Interviewer: How does a small protein cover a greasy helix bordered by charged lysines? That is the problem at this site on UbiE, a ubiquinone/menaquinone biosynthesis C-methylase from Clostridium beijerinckii.

The target: MVQELLLVILNLQAASKKSKAKKIIDSLEIKEGNYIMDIGSGGGYFSYKFSKSVGQFGKIYAIDVDQRNLNFIMKKAKKNRISNIETCMVAEDELHIQSGKVDIVFLRDVFHDIRNKLYYFKSMANILNKDGKVAIIDFINDGISRESITGHCSDEGEIISIMEKCGYMHYKQFHYLDKQSYNIFKLQSQ

The starting 63-residue minibinder: SSLSELIELLSELVDEMEDEDDDEPPIKALRKAIRFLRAILSNGGNEDGIEPIIEELEDLFDD

The two are predicted to dock like this:
Amino acid sequence: MVQELLLVILNLQAASKKSKAKKIIDSLEIKEGNYIMDIGSGGGYFSYKFSKSVGQFGKIYAIDVDQRNLNFIMKKAKKNRISNIETCMVAEDELHIQSGKVDIVFLRDVFHDIRNKLYYFKSMANILNKDGKVAIIDFINDGISRESITGHCSDEGEIISIMEKCGYMHYKQFHYLDKQSYNIFKLQSQ
Amino acid sequence: SSLSELIELLSELVDEMEDEDDDEPPIKALRKAIRFLRAILSNGGNEDGIEPIIEELEDLFDD
Repeated sequence: MVQELLLVILNLQAASKKSKAKKIIDSLEIKEGNYIMDIGSGGGYFSYKFSKSVGQFGKIYAIDVDQRNLNFIMKKAKKNRISNIETCMVAEDELHIQSGKVDIVFLRDVFHDIRNKLYYFKSMANILNKDGKVAIIDFINDGISRESITGHCSDEGEIISIMEKCGYMHYKQFHYLDKQSYNIFKLQSQ
Repeated sequence: SSLSELIELLSELVDEMEDEDDDEPPIKALRKAIRFLRAILSNGGNEDGIEPIIEELEDLFDD
């Protein structure tokens, strides 16, 4: 029950005006029928929003390391008659390759936790559709915030450098988030 | 305790929302949840009975 209440609180924080979730989602340019992978899905706030945006012929893969989070997501999805969310528990740093091809991979607040980033994002190319996008949001290192002090942050220049080394081009950069970077990448053309 | 940490998170969320032009229902529900969790904590930190709080709070952000 404590974990479930934590996930409710995290979803309320994501829904707050200060999180700018609507603007984050609008920036992805989601289309009906898209397949989206939500890595580090937590309480599922973005998975639920993506589910609505892609419609009944799209699909959301909610990916997390903690089965309690995925159970929470599926319980709420069942209650609300949402049928296009599939959950998958992965080991830390494990990519869910069994999803098949996806149009968007969304990583919010998880880039700093990925240990072998070069291997991870090179492998991700195998599950992206043509013109597929990788969206990365993480906390900046400002030396002040709790996230900076605890090391739960990533340098924006490092994110961009790593993704370019993995064969992605930097597609878009957004500056409207407070204390977080937001960057979208695409695979370079063959 | 775990309940103490959740009370702190809820309190931070209430503080963030006090600048919003909301007609009080979401903030009122969050403060009610905080008071209820504090009562549970004062009675030995028993997690029983938090399920109704979970359901009430989930309704705050559903369309």

Designer: Structures and outcomes alike are computed predictions, with no lab measurement behind them. Initially, the binder's first and third helices supply most contacts with the target's N-terminal helix, including its Leu5, Val8, Ile9 and Leu12.

Interviewer: Do serine 2 to valine and isoleucine 54 to phenylalanine give the target a stronger partner?

Designer: No, an equivalent one is predicted. The binder's Val2 makes fuller contact with target Val2, while Phe54 keeps target Leu5 but trades Met1 and Glu4 for Val8 and Ile9. Gains and losses may cancel. The start remains the running best.

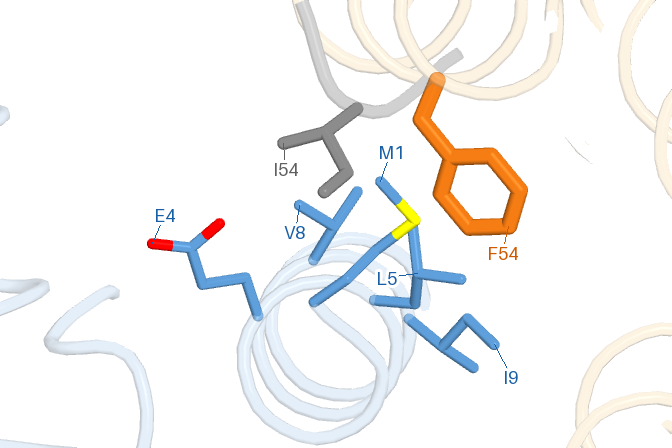
Isoleucine 54 to phenylalanine by target Met1, Glu4, Leu5, Val8 and Ile9, with the old side chain gray, the new orange and target residues blue. Only one of the repeated predictions is pictured each time, with dashes for its possible hydrogen bonds; the description keeps to bonds found in a majority of the models.

Interviewer: Does serine 2 to threonine bind more tightly?

Designer: No, just as tightly in the prediction, so it is dropped. Either side chain only grazes target Val2 from the binder's opening loop.

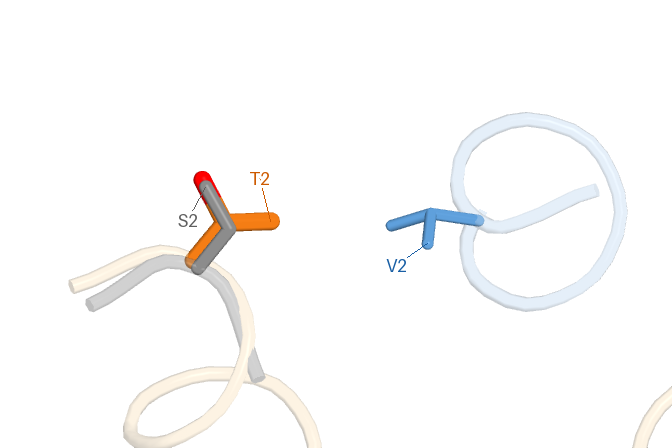
Serine 2 to threonine near target Val2, with the old binder overlaid on the new pose.

Interviewer: Do glutamate 16 to leucine and glutamate 20 to methionine favour binding or disfavour it?

Designer: They strongly disfavour predicted binding and are discarded. These first-helix glutamates lay against target Lys18 and Lys17; now no reliable placement emerges. Greasy replacements may suit that charged edge poorly, though neither is isolated.

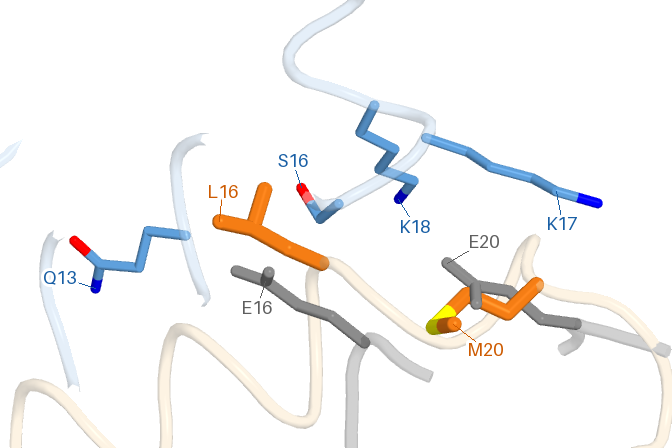
Glutamate 16 to leucine and glutamate 20 to methionine near target Ser16, Lys17 and Lys18.

Interviewer: Sort glutamate 47 to tryptophan with aspartate 62 to glutamine: stronger, weaker or no change?

Designer: No predicted change, so neither stays. On the third helix, Trp47 adds target Met1 to the existing contact with Val2, while Gln62 gives up a salt bridge to target Lys76.

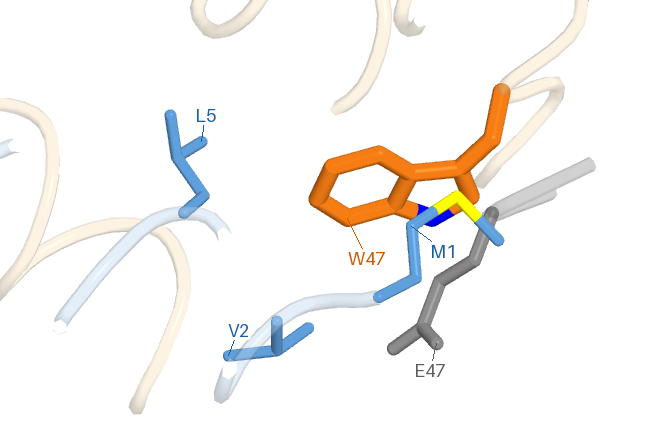
Glutamate 47 to tryptophan near target Met1, Val2 and Leu5.

Interviewer: Is binding better after glutamate 20 to serine?

Designer: Better, yes, as modelled, making this the running best. Serine loses the contact with target Lys17, but the binder's Asp22 now rests against that lysine and hydrogen-bonds to its backbone. Perhaps the shorter side chain lets the neighbouring loop settle.

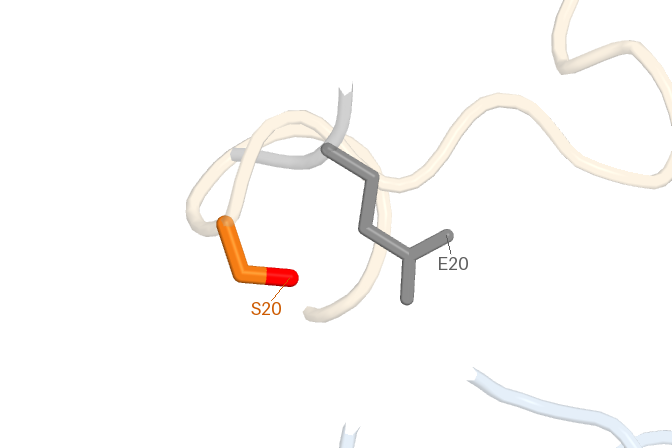
Glutamate 20 to serine, with the old binder overlaid on the new pose and no target residue close enough to draw.

Interviewer: Do leucine 30 to tryptophan and glutamate 51 to isoleucine make a stronger partner?

Designer: No, a far weaker one is predicted, and both are dropped. Leu30, on the second helix, touched target Leu12, and Glu51 touched target Met1. Tryptophan might crowd the interface, but without a trustworthy pose the cause is unclear.

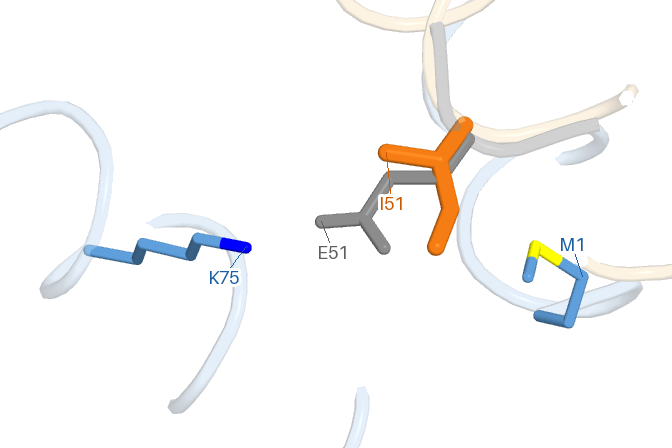
Glutamate 51 to isoleucine near target Met1 and Lys75.

Interviewer: Does the design with aspartate 21 to glycine and phenylalanine 61 to leucine bind more tightly?

Designer: Yes, more tightly by prediction, and it becomes the running best. In the loop, Gly21 makes a backbone hydrogen bond to target Lys17, which aspartate only brushed. Leu61 keeps target Asn11 and Leu12 and adds Tyr45. The binder's Leu57 and Leu60 also reach Leu12, though its Leu30 contact and Asp62 salt bridge lapse. Loop flexibility or a snugger third helix could be responsible.

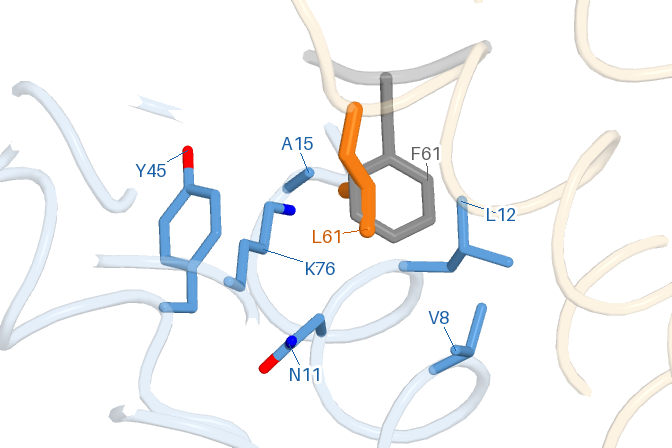
Phenylalanine 61 to leucine near target Asn11, Leu12, Tyr45 and Lys76.

Interviewer: Do leucine 9 to methionine and phenylalanine 36 to lysine favour binding?

Designer: They favour it in the model, and both join the running best. Met9 lies against target Leu6 and Ile9, which leucine only skimmed, plausibly because a flexible chain fits better. Position 36 has no lasting target contact either way, though an indirect effect is possible. The binder's Asp59 also gains a salt bridge to target Lys79.

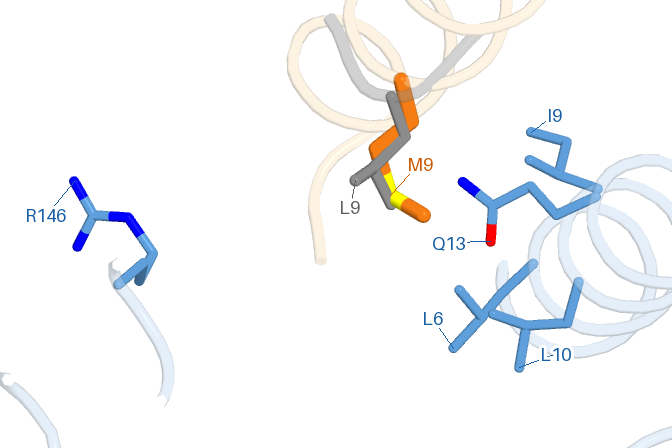
Leucine 9 to methionine near target Leu6, Ile9 and Gln13.

Interviewer: Which bin for aspartate 22 to phenylalanine with leucine 57 to methionine?

Designer: Weaker predicted binder, so neither is kept. Phe22 still touches target Lys17, but its ring cannot make aspartate's hydrogen bond. Met57, on the third helix, keeps target Val8 and loses Leu12. Either loss could matter.

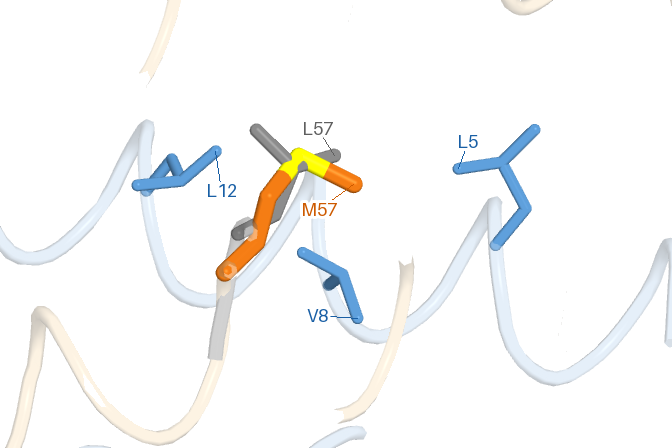
Leucine 57 to methionine near target Leu5, Val8 and Leu12.

Interviewer: Is binding better after leucine 6 to phenylalanine and leucine 61 to arginine?

Designer: No, it is predicted to be much worse, and both are dropped. Phe6 keeps target Leu5 and Ile9 but exchanges Val2 and Leu6 for Val8. Arg61 loses target Leu12 and puts positive charge near target Lys76. Repulsion and disturbed packing are both plausible causes.

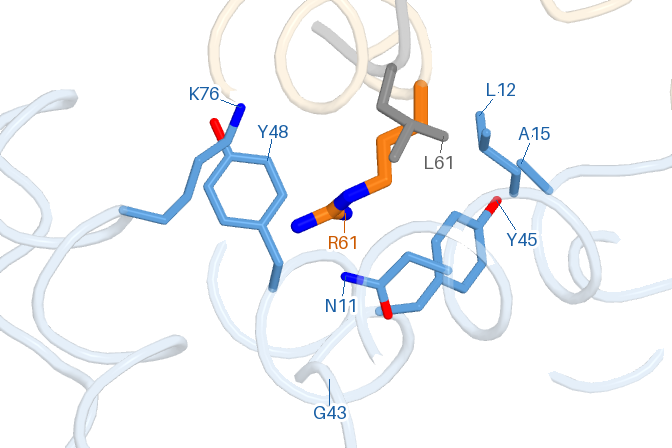
Leucine 61 to arginine near target Asn11, Leu12 and Lys76.

Interviewer: Do glutamate 51 to alanine and proline 52 to valine give a stronger partner?

Designer: No, an equivalent one as computed, so the running best stands. Ala51 still touches target Met1, suggesting that this contact needs no charge. Position 52 holds no steady target contact before or after.

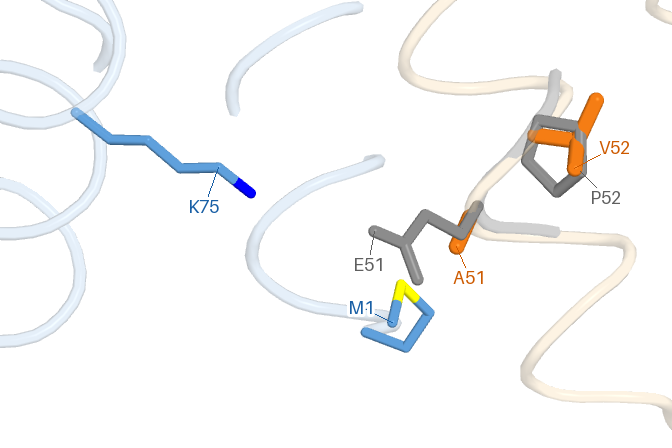
Glutamate 51 to alanine and proline 52 to valine, with target Met1 and Lys75.

Interviewer: Does glutamate 16 to glutamine with leucine 57 to methionine bind more tightly?

Designer: No, about as tightly in the model, and neither stays. Gln16 loses only a glancing contact with target Lys18. Here Met57 retains both target Val8 and Leu12. That casts suspicion on Phe22 in the earlier pair, without proving it responsible.

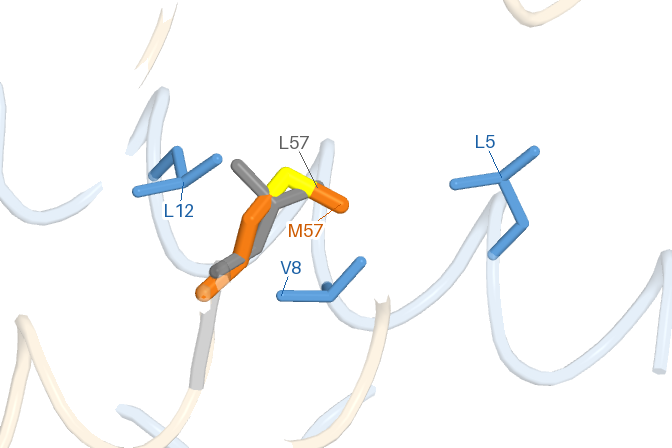
Leucine 57 to methionine beside target Leu5, Val8 and Leu12.

Interviewer: Does leucine 57 to isoleucine favour binding or disfavour it?

Designer: It sharply disfavours predicted binding and is discarded. Leucine covered target Val8 and Leu12; isoleucine yields no dependable pose. They are similarly greasy, so shape is the likelier cause: isoleucine branches right beside the backbone, which may strain the helix or its packing.

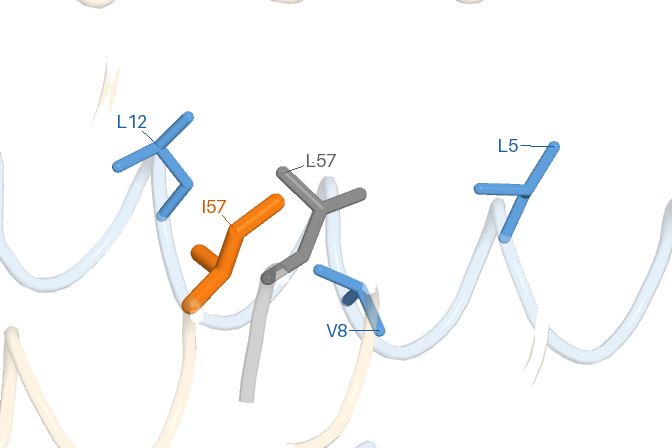
Leucine 57 to isoleucine near target Leu5, Val8 and Leu12.

Interviewer: Sort isoleucine 54 to valine with aspartate 59 to alanine.

Designer: No predicted change, so neither is kept. The smaller Val54 keeps target Glu4 and Leu5 but loses Met1, and Ala59 loses the bridge to target Lys79. Those contacts look dispensable, although a new bridge from binder Glu12 to target Arg146 may compensate.

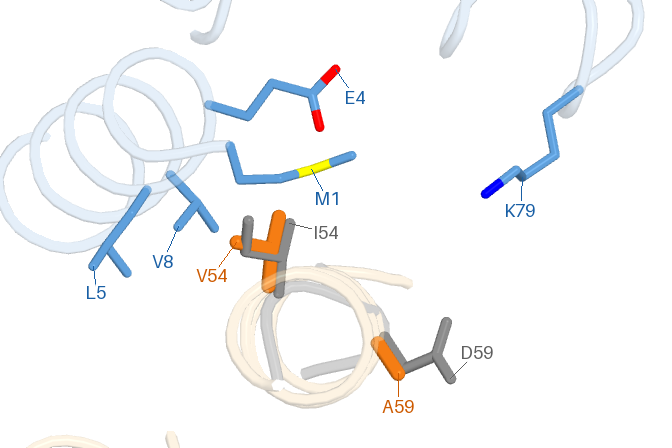
Isoleucine 54 to valine and aspartate 59 to alanine near target Met1, Glu4, Leu5 and Lys79.

Interviewer: Is binding better after leucine 57 to glutamine?

Designer: Not better; the prediction is unchanged, and leucine stays. Gln57 only brushes target Val8 and Leu12, while binder Glu58 gains hydrogen bonds to target Asn11 and Lys76, perhaps offsetting that. Like leucine and methionine, glutamine has no branch beside the backbone, which fits the shape explanation.

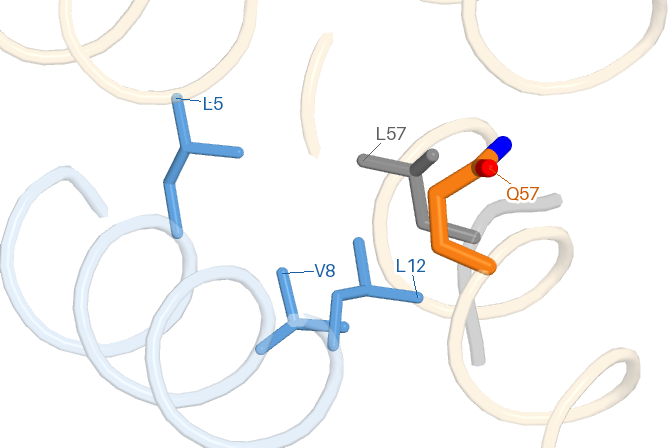
Leucine 57 to glutamine near target Leu5, Val8 and Leu12.

Interviewer: Which design is best overall?

Designer: The one carrying Met9, Ser20, Gly21, Lys36 and Leu61. It is predicted to bind far better than the start, with a confidently modelled interface.

Its sequence: SSLSELIEMLSELVDEMEDSGDDEPPIKALRKAIRKLRAILSNGGNEDGIEPIIEELEDLLDD

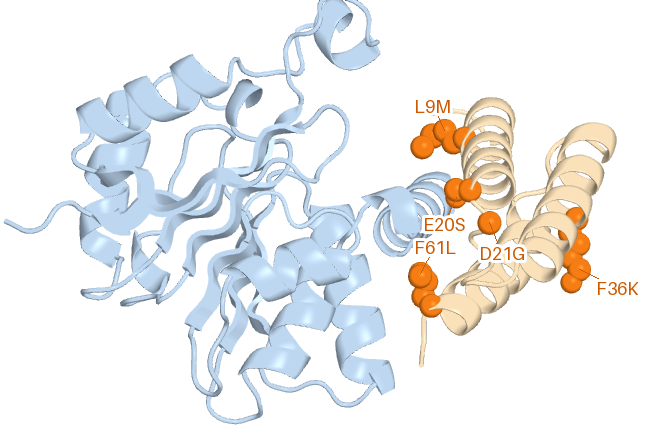
The final complex, with the target pale blue, the binder pale orange and side chains differing from the start as orange spheres.

Interviewer: What does this target want from a binder?

Designer: The predictions favour aliphatic side chains along its N-terminal helix. Binder Leu6, Met9, Leu10 and Leu13 cover the stretch around target Ile9; Leu37, Ile50 and Ile54 meet target Leu5; and Leu30, Leu57 and Leu61 gather around target Leu12. Position 54 appears to accept several hydrophobic sizes, whereas 57 seems to care more about shape than greasiness.

At the rim, they favour small residues at binder positions 20 and 21, with Asp22 hydrogen-bonding to the backbone of target Lys17. Binder Asp59 and Asp62 pair with target Lys79 and Lys76 in the final model, though each bridge looks expendable.

The clearest thing to avoid is isoleucine at 57. On weaker evidence, from paired changes, the predictions also argue against greasy residues at 16 and 20, large rings at 6, 22 and 30, and positive charge at 61.